# Tuning a nanobody against a DUF732 protein

The target, a DUF732 domain-containing protein from Actinomycetes: MLKFSAAFAGLALAATCFSPSAFAGESEYLARLDKAQVSHMSARDALSWGYLVCDKLRAGDSVPEVLTVLEDAGGFRRRHAGVIIGAAAYELCPDQYQNVMDWAHEQTHL

The starting nanobody: QVQLQESGGGLVQPGGSLRLSCAASGTIAEINVMGWYRQAPGKERELVASILNDVSTKYAESVEGRFTISRDNVKNTLYLQMNSLKPEDTAMYYCRDFFYNSWGQGTQVTVSS

Modelled complex:
């Protein structure tokens, strides 16, 4: 006896998981910034900073170099610049997430 | 990757205006922040203004309301409109591309009667 009811519930959950992940990632990125009280800026500006982070990391820039750009050009305090980098790596450019986490782990000597 | 060339500096009287230009050539990033720095004799180089793409701007407090940064994405040129110039604005002005961390050679602005 196949359990079609469980398959429908699984499909509904899978459909929400497969729903436009670009929108989900952008929404979650913005939510992380809001929760951390990062700067009062428009969603468009916040996303532009996030995608700039992604593009620089993909180009091979180090996390400290990206931090410096956010601090100098964006005027973000270091803690908030770190939130932007972490949120962007997790929600906007997951291909860079391990790179960022490896750097963060090295700072803790774990 | 990017080459930057400033122009438009010069000697001007207090209260005057100048428009600096920074022409970018070579490889240009689509999402980028650019800025103008200045360095007066005996002082550290300071950020004067920055622009994210062609819209979102930030200014040093000392120039807010007098200076306007803008970017022409067709010409790949960054501008700094400087109005109500003061002797304290005398400095070498530098253009910076933050994506490539590239600098221009600078253009001198001198505000003196």
């Amino acid at each position: 006896m196949l359990k079609f009811s469980a398959a429908f519930a699984g499909l509904a959950l899978a459909a929400t998981c497969f729903s436009p992940s670009a929108f989900a990632g952008e929404s979650e990125y913005l939510a992380r910034l809001d929760k951390a009280q990062v700067s009062h800026m428009s969603a468009r500006d916040a996303l532009s900073w996030g995608y700039l982070v992604c593009d620089k990391l993909r180009a091979g820039d180090s996390v400290p170099e990206v931090l410096t750009v956010l601090e100098d050009a964006g005027g973000f305090r270091r803690r908030h610049a770190g939130v932007i980098i972490g949120a962007a790596a997790y929600e906007l450019c997951p291909d860079q997430y391990q790179n960022v986490m490896d750097w963060a782990h090295e700072q803790t000597h774990l | 990757q990017v080459q930057l060339q400033e122009s438009g500096g010069g000697l001007v009287q207090p209260g005057g205006s100048l428009r600096l230009s920074c022409a970018a050539s070579g490889t240009i990033a689509e999402i980028n922040v650019m800025g103008w720095y200045r360095q007066a004799p005996g002082k550290e180089r300071e950020l004067v203004a920055s622009i994210l793409n062609d819209v979102s701007t930030k200014y040093a407090e000392s120039v807010e309301g007098r200076f306007t940064i803008s970017r022409d994405n067709v010409k790949n040129t960054l501008y700094l409109q400087m109005n109500s110039l003061k002797p304290e604005d005398t400095a070498m002005y530098y253009c910076r591309d933050f994506f490539y961390n590239s600098w221009g050679q600078g253009t001198q602005v001198t505000v003196s009667s």

The site is mostly helical. Target W49, L52, V69 and A73 offer nonpolar surface, D45, D55, K56 and D72 carry charge, and G74 leads into a loop. Numbering runs sequentially along each chain rather than following an antibody scheme.

All structures and binding outcomes here come from computation, not measurement. Each variant is compared with the working design, the best so far. Mutations are always in the binder.

## 1. K58->R

Q: K58 in CDR2 lies against target G74 and G75. What does arginine do there?

A: Computed binding goes up, and this becomes the working design. R58 keeps both contacts and adds a hydrogen bond to target D72's backbone, probably helped by its broader guanidinium group.

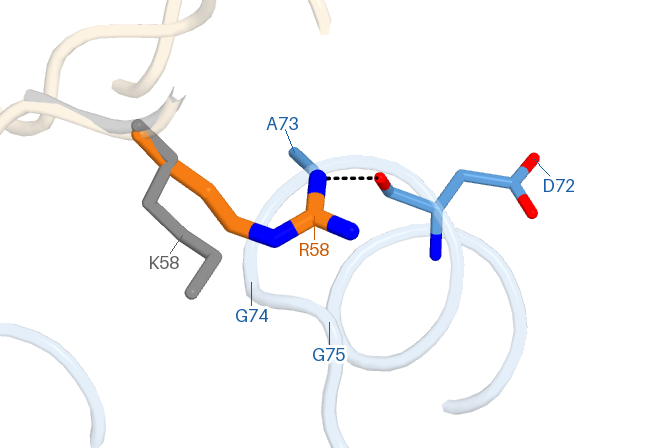
K58->R near target D72, A73, G74 and G75, with the old side chain gray, the new one orange and target residues blue. Throughout, dashed lines are the polar contacts of just the one model drawn; the text goes by what most predictions agree on, which may be fewer bonds.

## 2. S50->D

Q: S50 in CDR2 hydrogen-bonds to the backbone of target A73. How does aspartate compare?

A: It ranks far worse, with no reliable pose. Aspartate probably cannot replace the hydroxyl as a hydrogen-bond donor, and it brings negative charge near target D72.

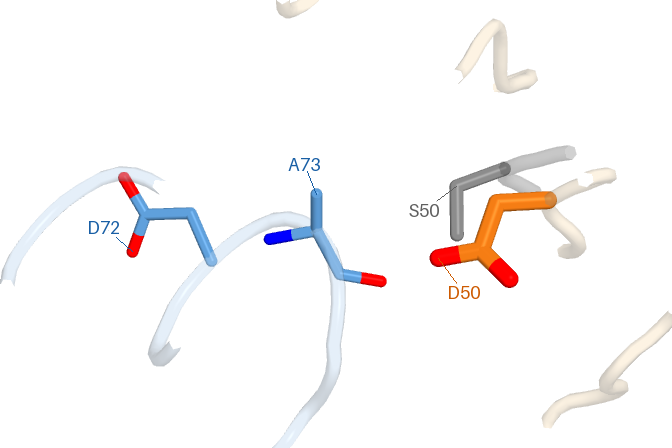
S50->D beside target D72 and A73.

## 3. V55->D

Q: V55 in CDR2 has no lasting contact with the target. Does a charge there matter?

A: Computed binding goes up sharply, and the mutation is kept. Binder D55 makes no steady contact either. Its neighbor D54 now meets target R44 and the like-charged D45, while binder S56 loses its hydrogen bond to D45. These shifts do not clearly explain the gain.

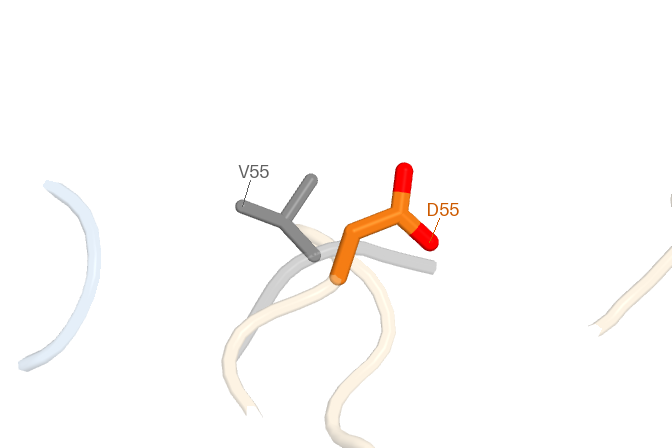
V55->D, with no target residue near enough to draw.

## 4. E30->R

Q: E30 in CDR1 has no steady target partner. What follows from reversing its charge?

A: The variant ranks far lower, and its placement becomes uncertain. No contact accounts for the drop.

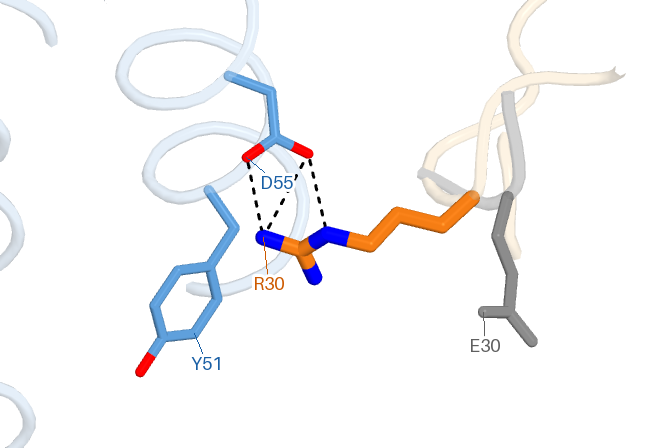
E30->R with target Y51 and D55.

## 5. L52->V, D54->N, F98->K

Q: Binder L52 rests on target S48 and W49, and D54 on R44 and D45. F98 in CDR3 covers target V69 and A73 and has a backbone hydrogen bond to K56. What if all three change?

A: Computed binding falls steeply, leaving no trustworthy pose. A shorter leucine substitute and a charge on a nonpolar patch are both plausible costs, but the mutations cannot be separated.

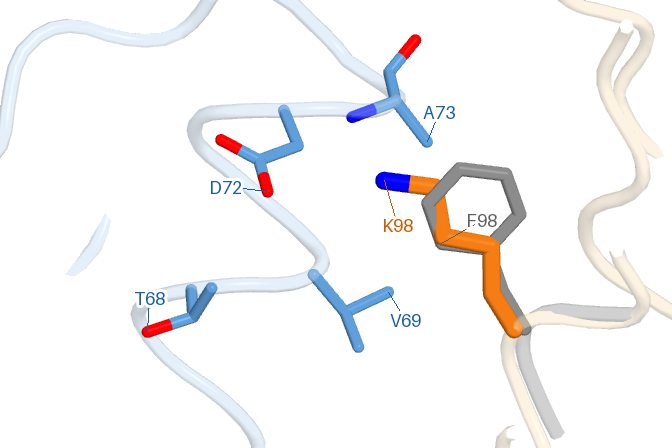
F98->K near target T68, V69, D72 and A73, with the variant laid onto the earlier pose.

## 6. S50->A

Q: S50 both touches target A73 and bonds to its backbone. How does alanine fare?

A: Far lower in the ranking, without a dependable pose. Alanine removes only the hydroxyl, suggesting that the hydrogen bond matters.

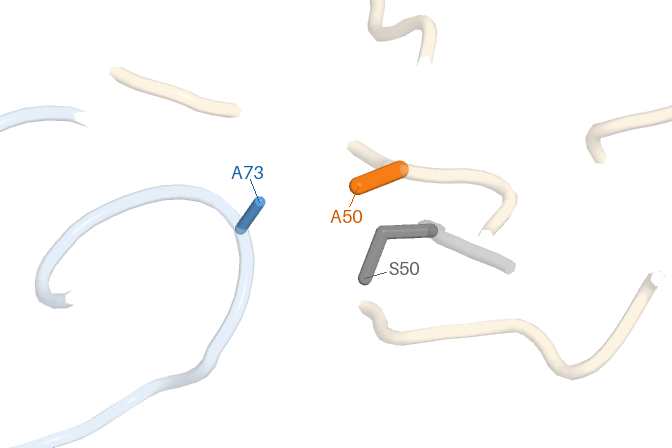
S50->A beside target A73.

## 7. A29->S

Q: A29 in CDR1 makes no persistent target contact. What does adding a hydroxyl do?

A: The variant ranks much worse and cannot be placed confidently. Contacts offer no explanation, though the loop's shape may be sensitive here.

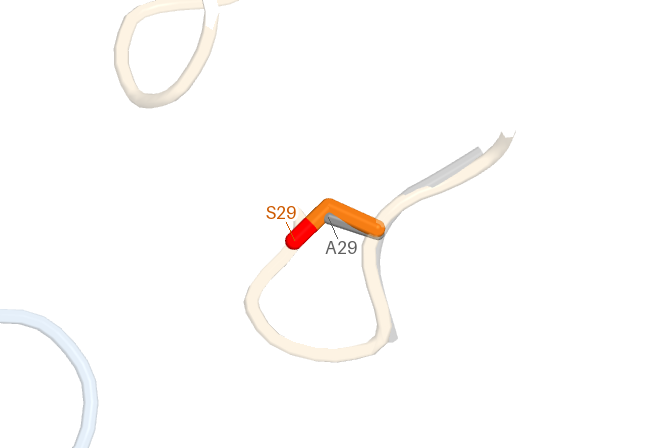
A29->S laid onto the earlier pose, with no target residue in drawing range.

## 8. N53->L, R58->F, F99->L

Q: Binder N53 grazes target S48, and R58 bonds to D72's backbone. F99 in CDR3 lies across target L52, D55 and K56, with a backbone hydrogen bond to K56. How does this nonpolar trio rank?

A: Far worse, and the pose is unreliable. Losing arginine's hydrogen bond or the ring at 99 could contribute, but neither is isolated.

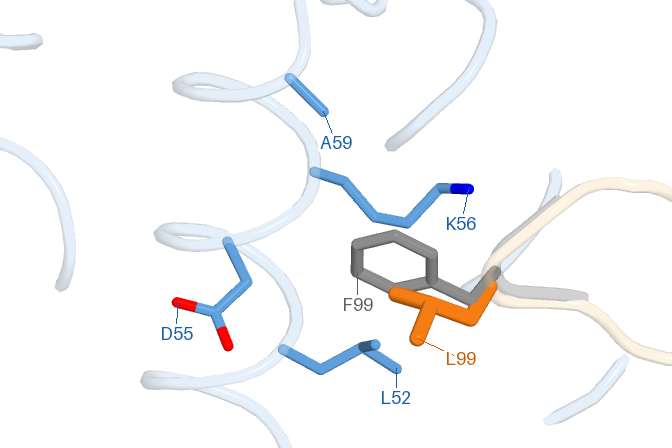
F99->L near target L52, D55, K56 and A59, with the variant laid onto the earlier pose.

## 9. R58->K

Q: R58 touches target G74 and G75 and bonds to D72's backbone. What happens if lysine returns, now alongside binder D55?

A: Computed binding goes down a long way, and no convincing pose emerges. Lysine preserves the charge, so arginine's shape and hydrogen bonding probably matter. The gain from V55->D appears to depend on R58.

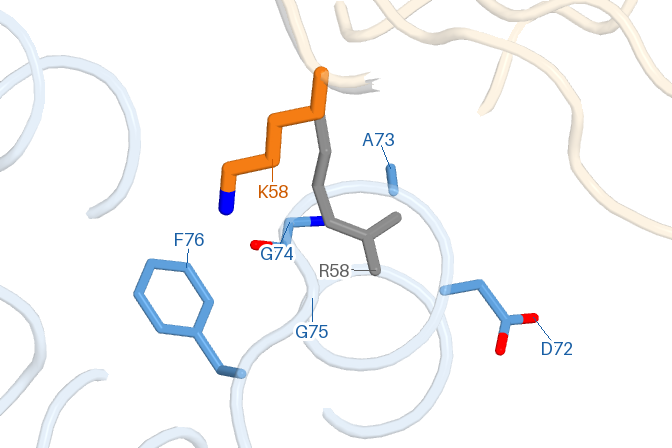
R58->K near target D72, A73, G74, G75 and F76, with the variant laid onto the earlier pose.

## 10. E30->R, S50->T, D54->V

Q: Binder E30 lacks a steady partner, S50 bonds to target A73, and D54 sits against target R44 and D45. What do these mutations do together?

A: The variant ranks higher and becomes the working design. R30 forms a salt bridge with target D55, T50 keeps the bond to A73, and V54 makes no steady contact, ending that position's like-charge pairing with D45. Binder D55 now forms a salt bridge with target R44.

Better charge matching is a plausible reason, but no single mutation earns the credit. E30->R alone ranked far lower, so its effect evidently depends on context.

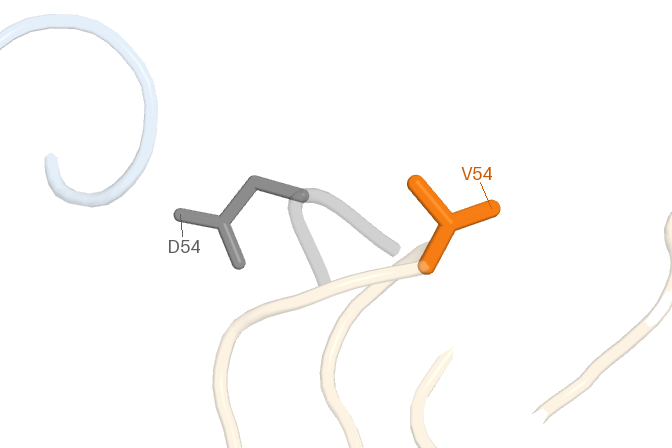
D54->V, with the old binder laid onto the new pose and no target residue close enough to draw.

## 11. L52->I

Q: Binder L52 in CDR2 sits against target D45, S48 and W49. Does moving its branch point matter?

A: Computed binding is essentially unchanged, and leucine stays. I52 drops the D45 contact but retains S48 and W49, which either isomer seems able to cover.

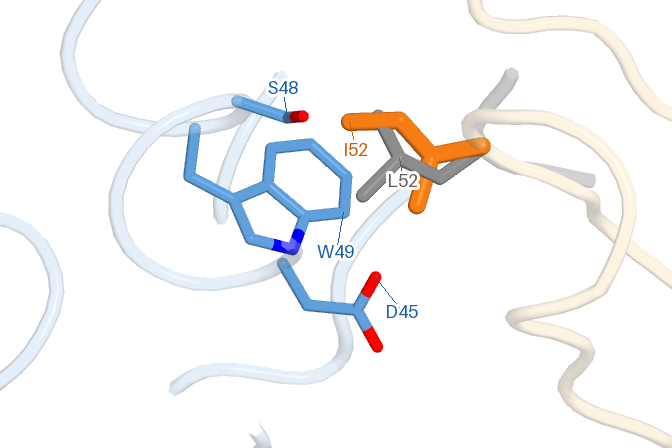
L52->I beside target D45, S48 and W49.

## 12. F99->Y

Q: F99 lies across target L52, D55 and K56. What does a hydroxyl on its ring bring?

A: The variant ranks worse. Y99 hydrogen-bonds to target D55 and keeps its K56 contacts, but leaves target L52, and other contacts rearrange. The new bond may not repay the altered packing and the cost of stripping water from polar groups.

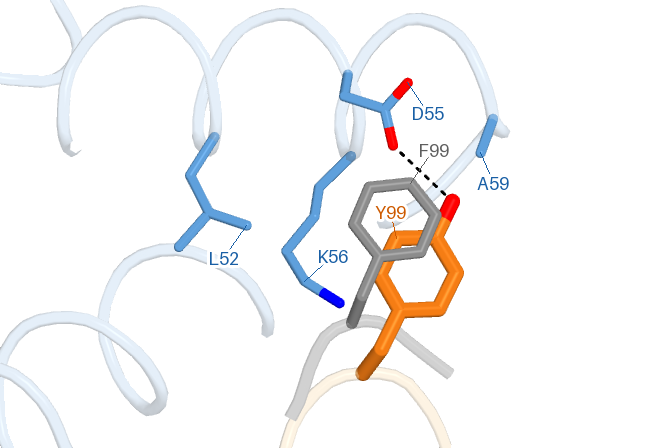
F99->Y among target L52, D55, K56 and A59.

## 13. F98->V

Q: F98 covers target V69, D72 and A73, and its backbone bonds to K56. How does a smaller nonpolar residue compare?

A: Computed binding drops heavily. V98 still touches V69 and A73 but loses the D72 contact and the K56 bond, and binder F99 comes off target L52. Binder Y37 gains a hydrogen bond to D72, yet the ring's bulk is probably needed to seat CDR3.

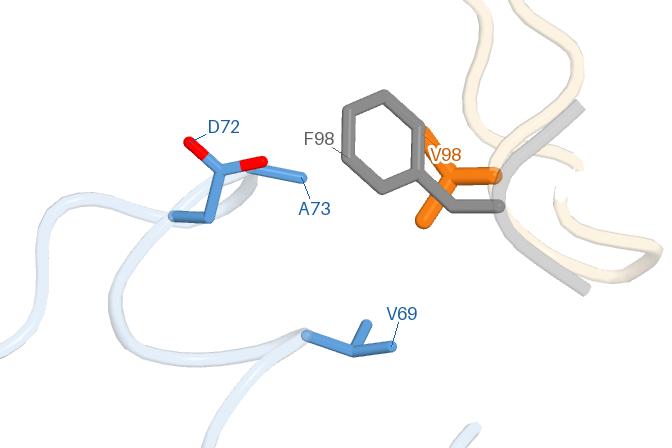
F98->V against target V69, D72 and A73.

## 14. R30->S, L52->I, F99->W

Q: Binder R30 pairs with target D55, binder L52 contacts D45, S48 and W49, and F99 spans target L52, D55 and K56. Where does this combination land?

A: It ranks far lower. S30 only brushes target D55, W99 keeps phenylalanine's contacts, and binder F98 loses its bond to K56. Since L52->I alone made little difference, suspicion falls on the lost salt bridge or the larger ring.

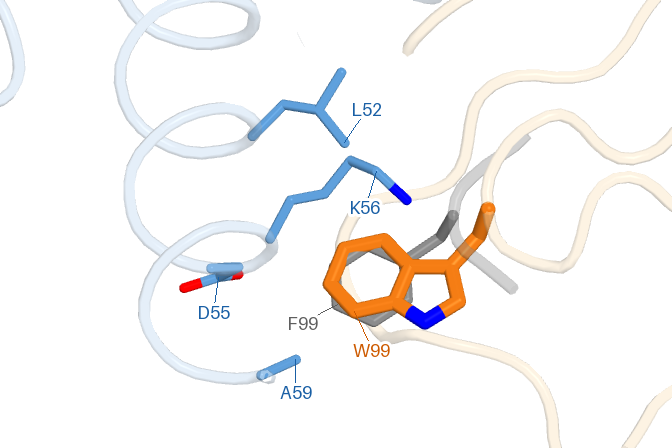
F99->W among target L52, D55, K56 and A59.

## 15. R30->E, I31->V, T50->D

Q: Binder R30 pairs with target D55, I31 rests on target S48, Y51 and L52, and T50 bonds to A73. What is the effect of replacing them all?

A: The ranking is far worse, with no credible pose. E30 might repel target D55, V31 offers less surface, and aspartate at 50 already fared poorly alone. Their shares are unknown.

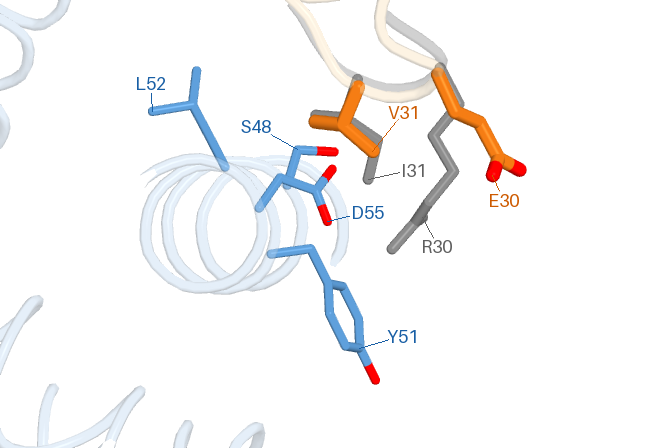
I31->V and R30->E near target S48, Y51, L52 and D55.

## 16. R58->E

Q: In the working design, R58 now just rests against target G74. What does the opposite charge do?

A: Computed binding goes down. E58 holds no steady contact, and a shorter, negative side chain probably suits this acidic neighborhood less well.

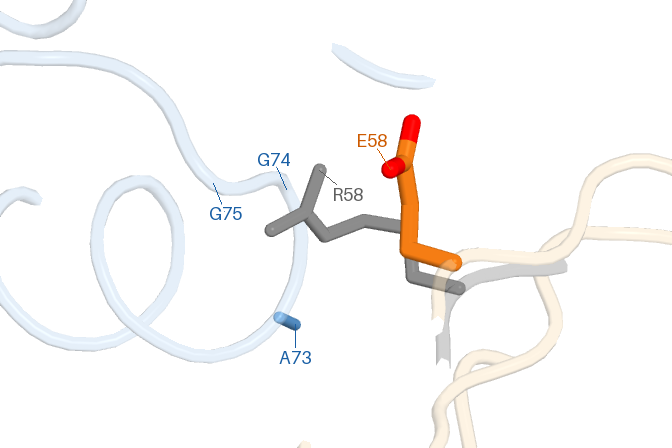
R58->E near target A73, G74 and G75.

## What the target wants

The best design is variant 10, which carries E30->R, S50->T, D54->V, V55->D and K58->R. It ranks far above the start, with a confidently predicted interface.

Its sequence: QVQLQESGGGLVQPGGSLRLSCAASGTIARINVMGWYRQAPGKERELVATILNVDSTRYAESVEGRFTISRDNVKNTLYLQMNSLKPEDTAMYYCRDFFYNSWGQGTQVTVSS

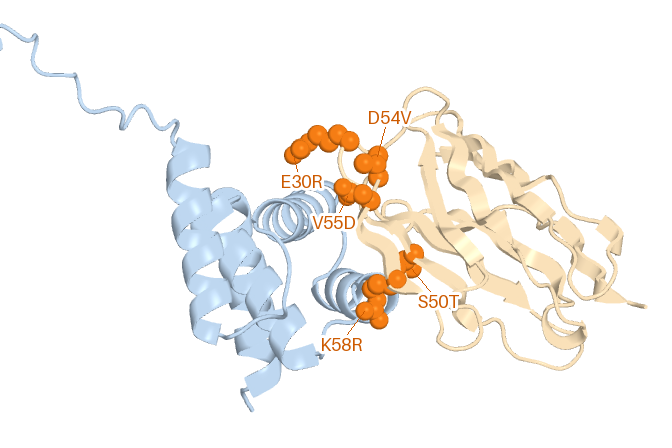
The final complex, with the target pale blue, the binder pale orange and side chains that differ from the start as orange spheres.

The predictions favor phenylalanine at binder 98 and 99, covering target V69, A73 and L52 while their backbones bond to K56. Binder I31 and V33 add nonpolar packing, and leucine or isoleucine at 52 covers target W49. Position 50 favors serine or threonine, whose hydroxyl can bond to A73's backbone.

Around this core, the models prefer arginine at binder 58 and aspartate at 55, which ends up paired with target R44. Arginine at 30 pairs with target D55, but is favored only in the company of T50 and V54.

The predictions argue against aspartate or alanine at 50, lysine or glutamate at 58, valine at 98 and tyrosine at 99. They also disfavor serine at 29, a reminder that a position without target contacts may still matter.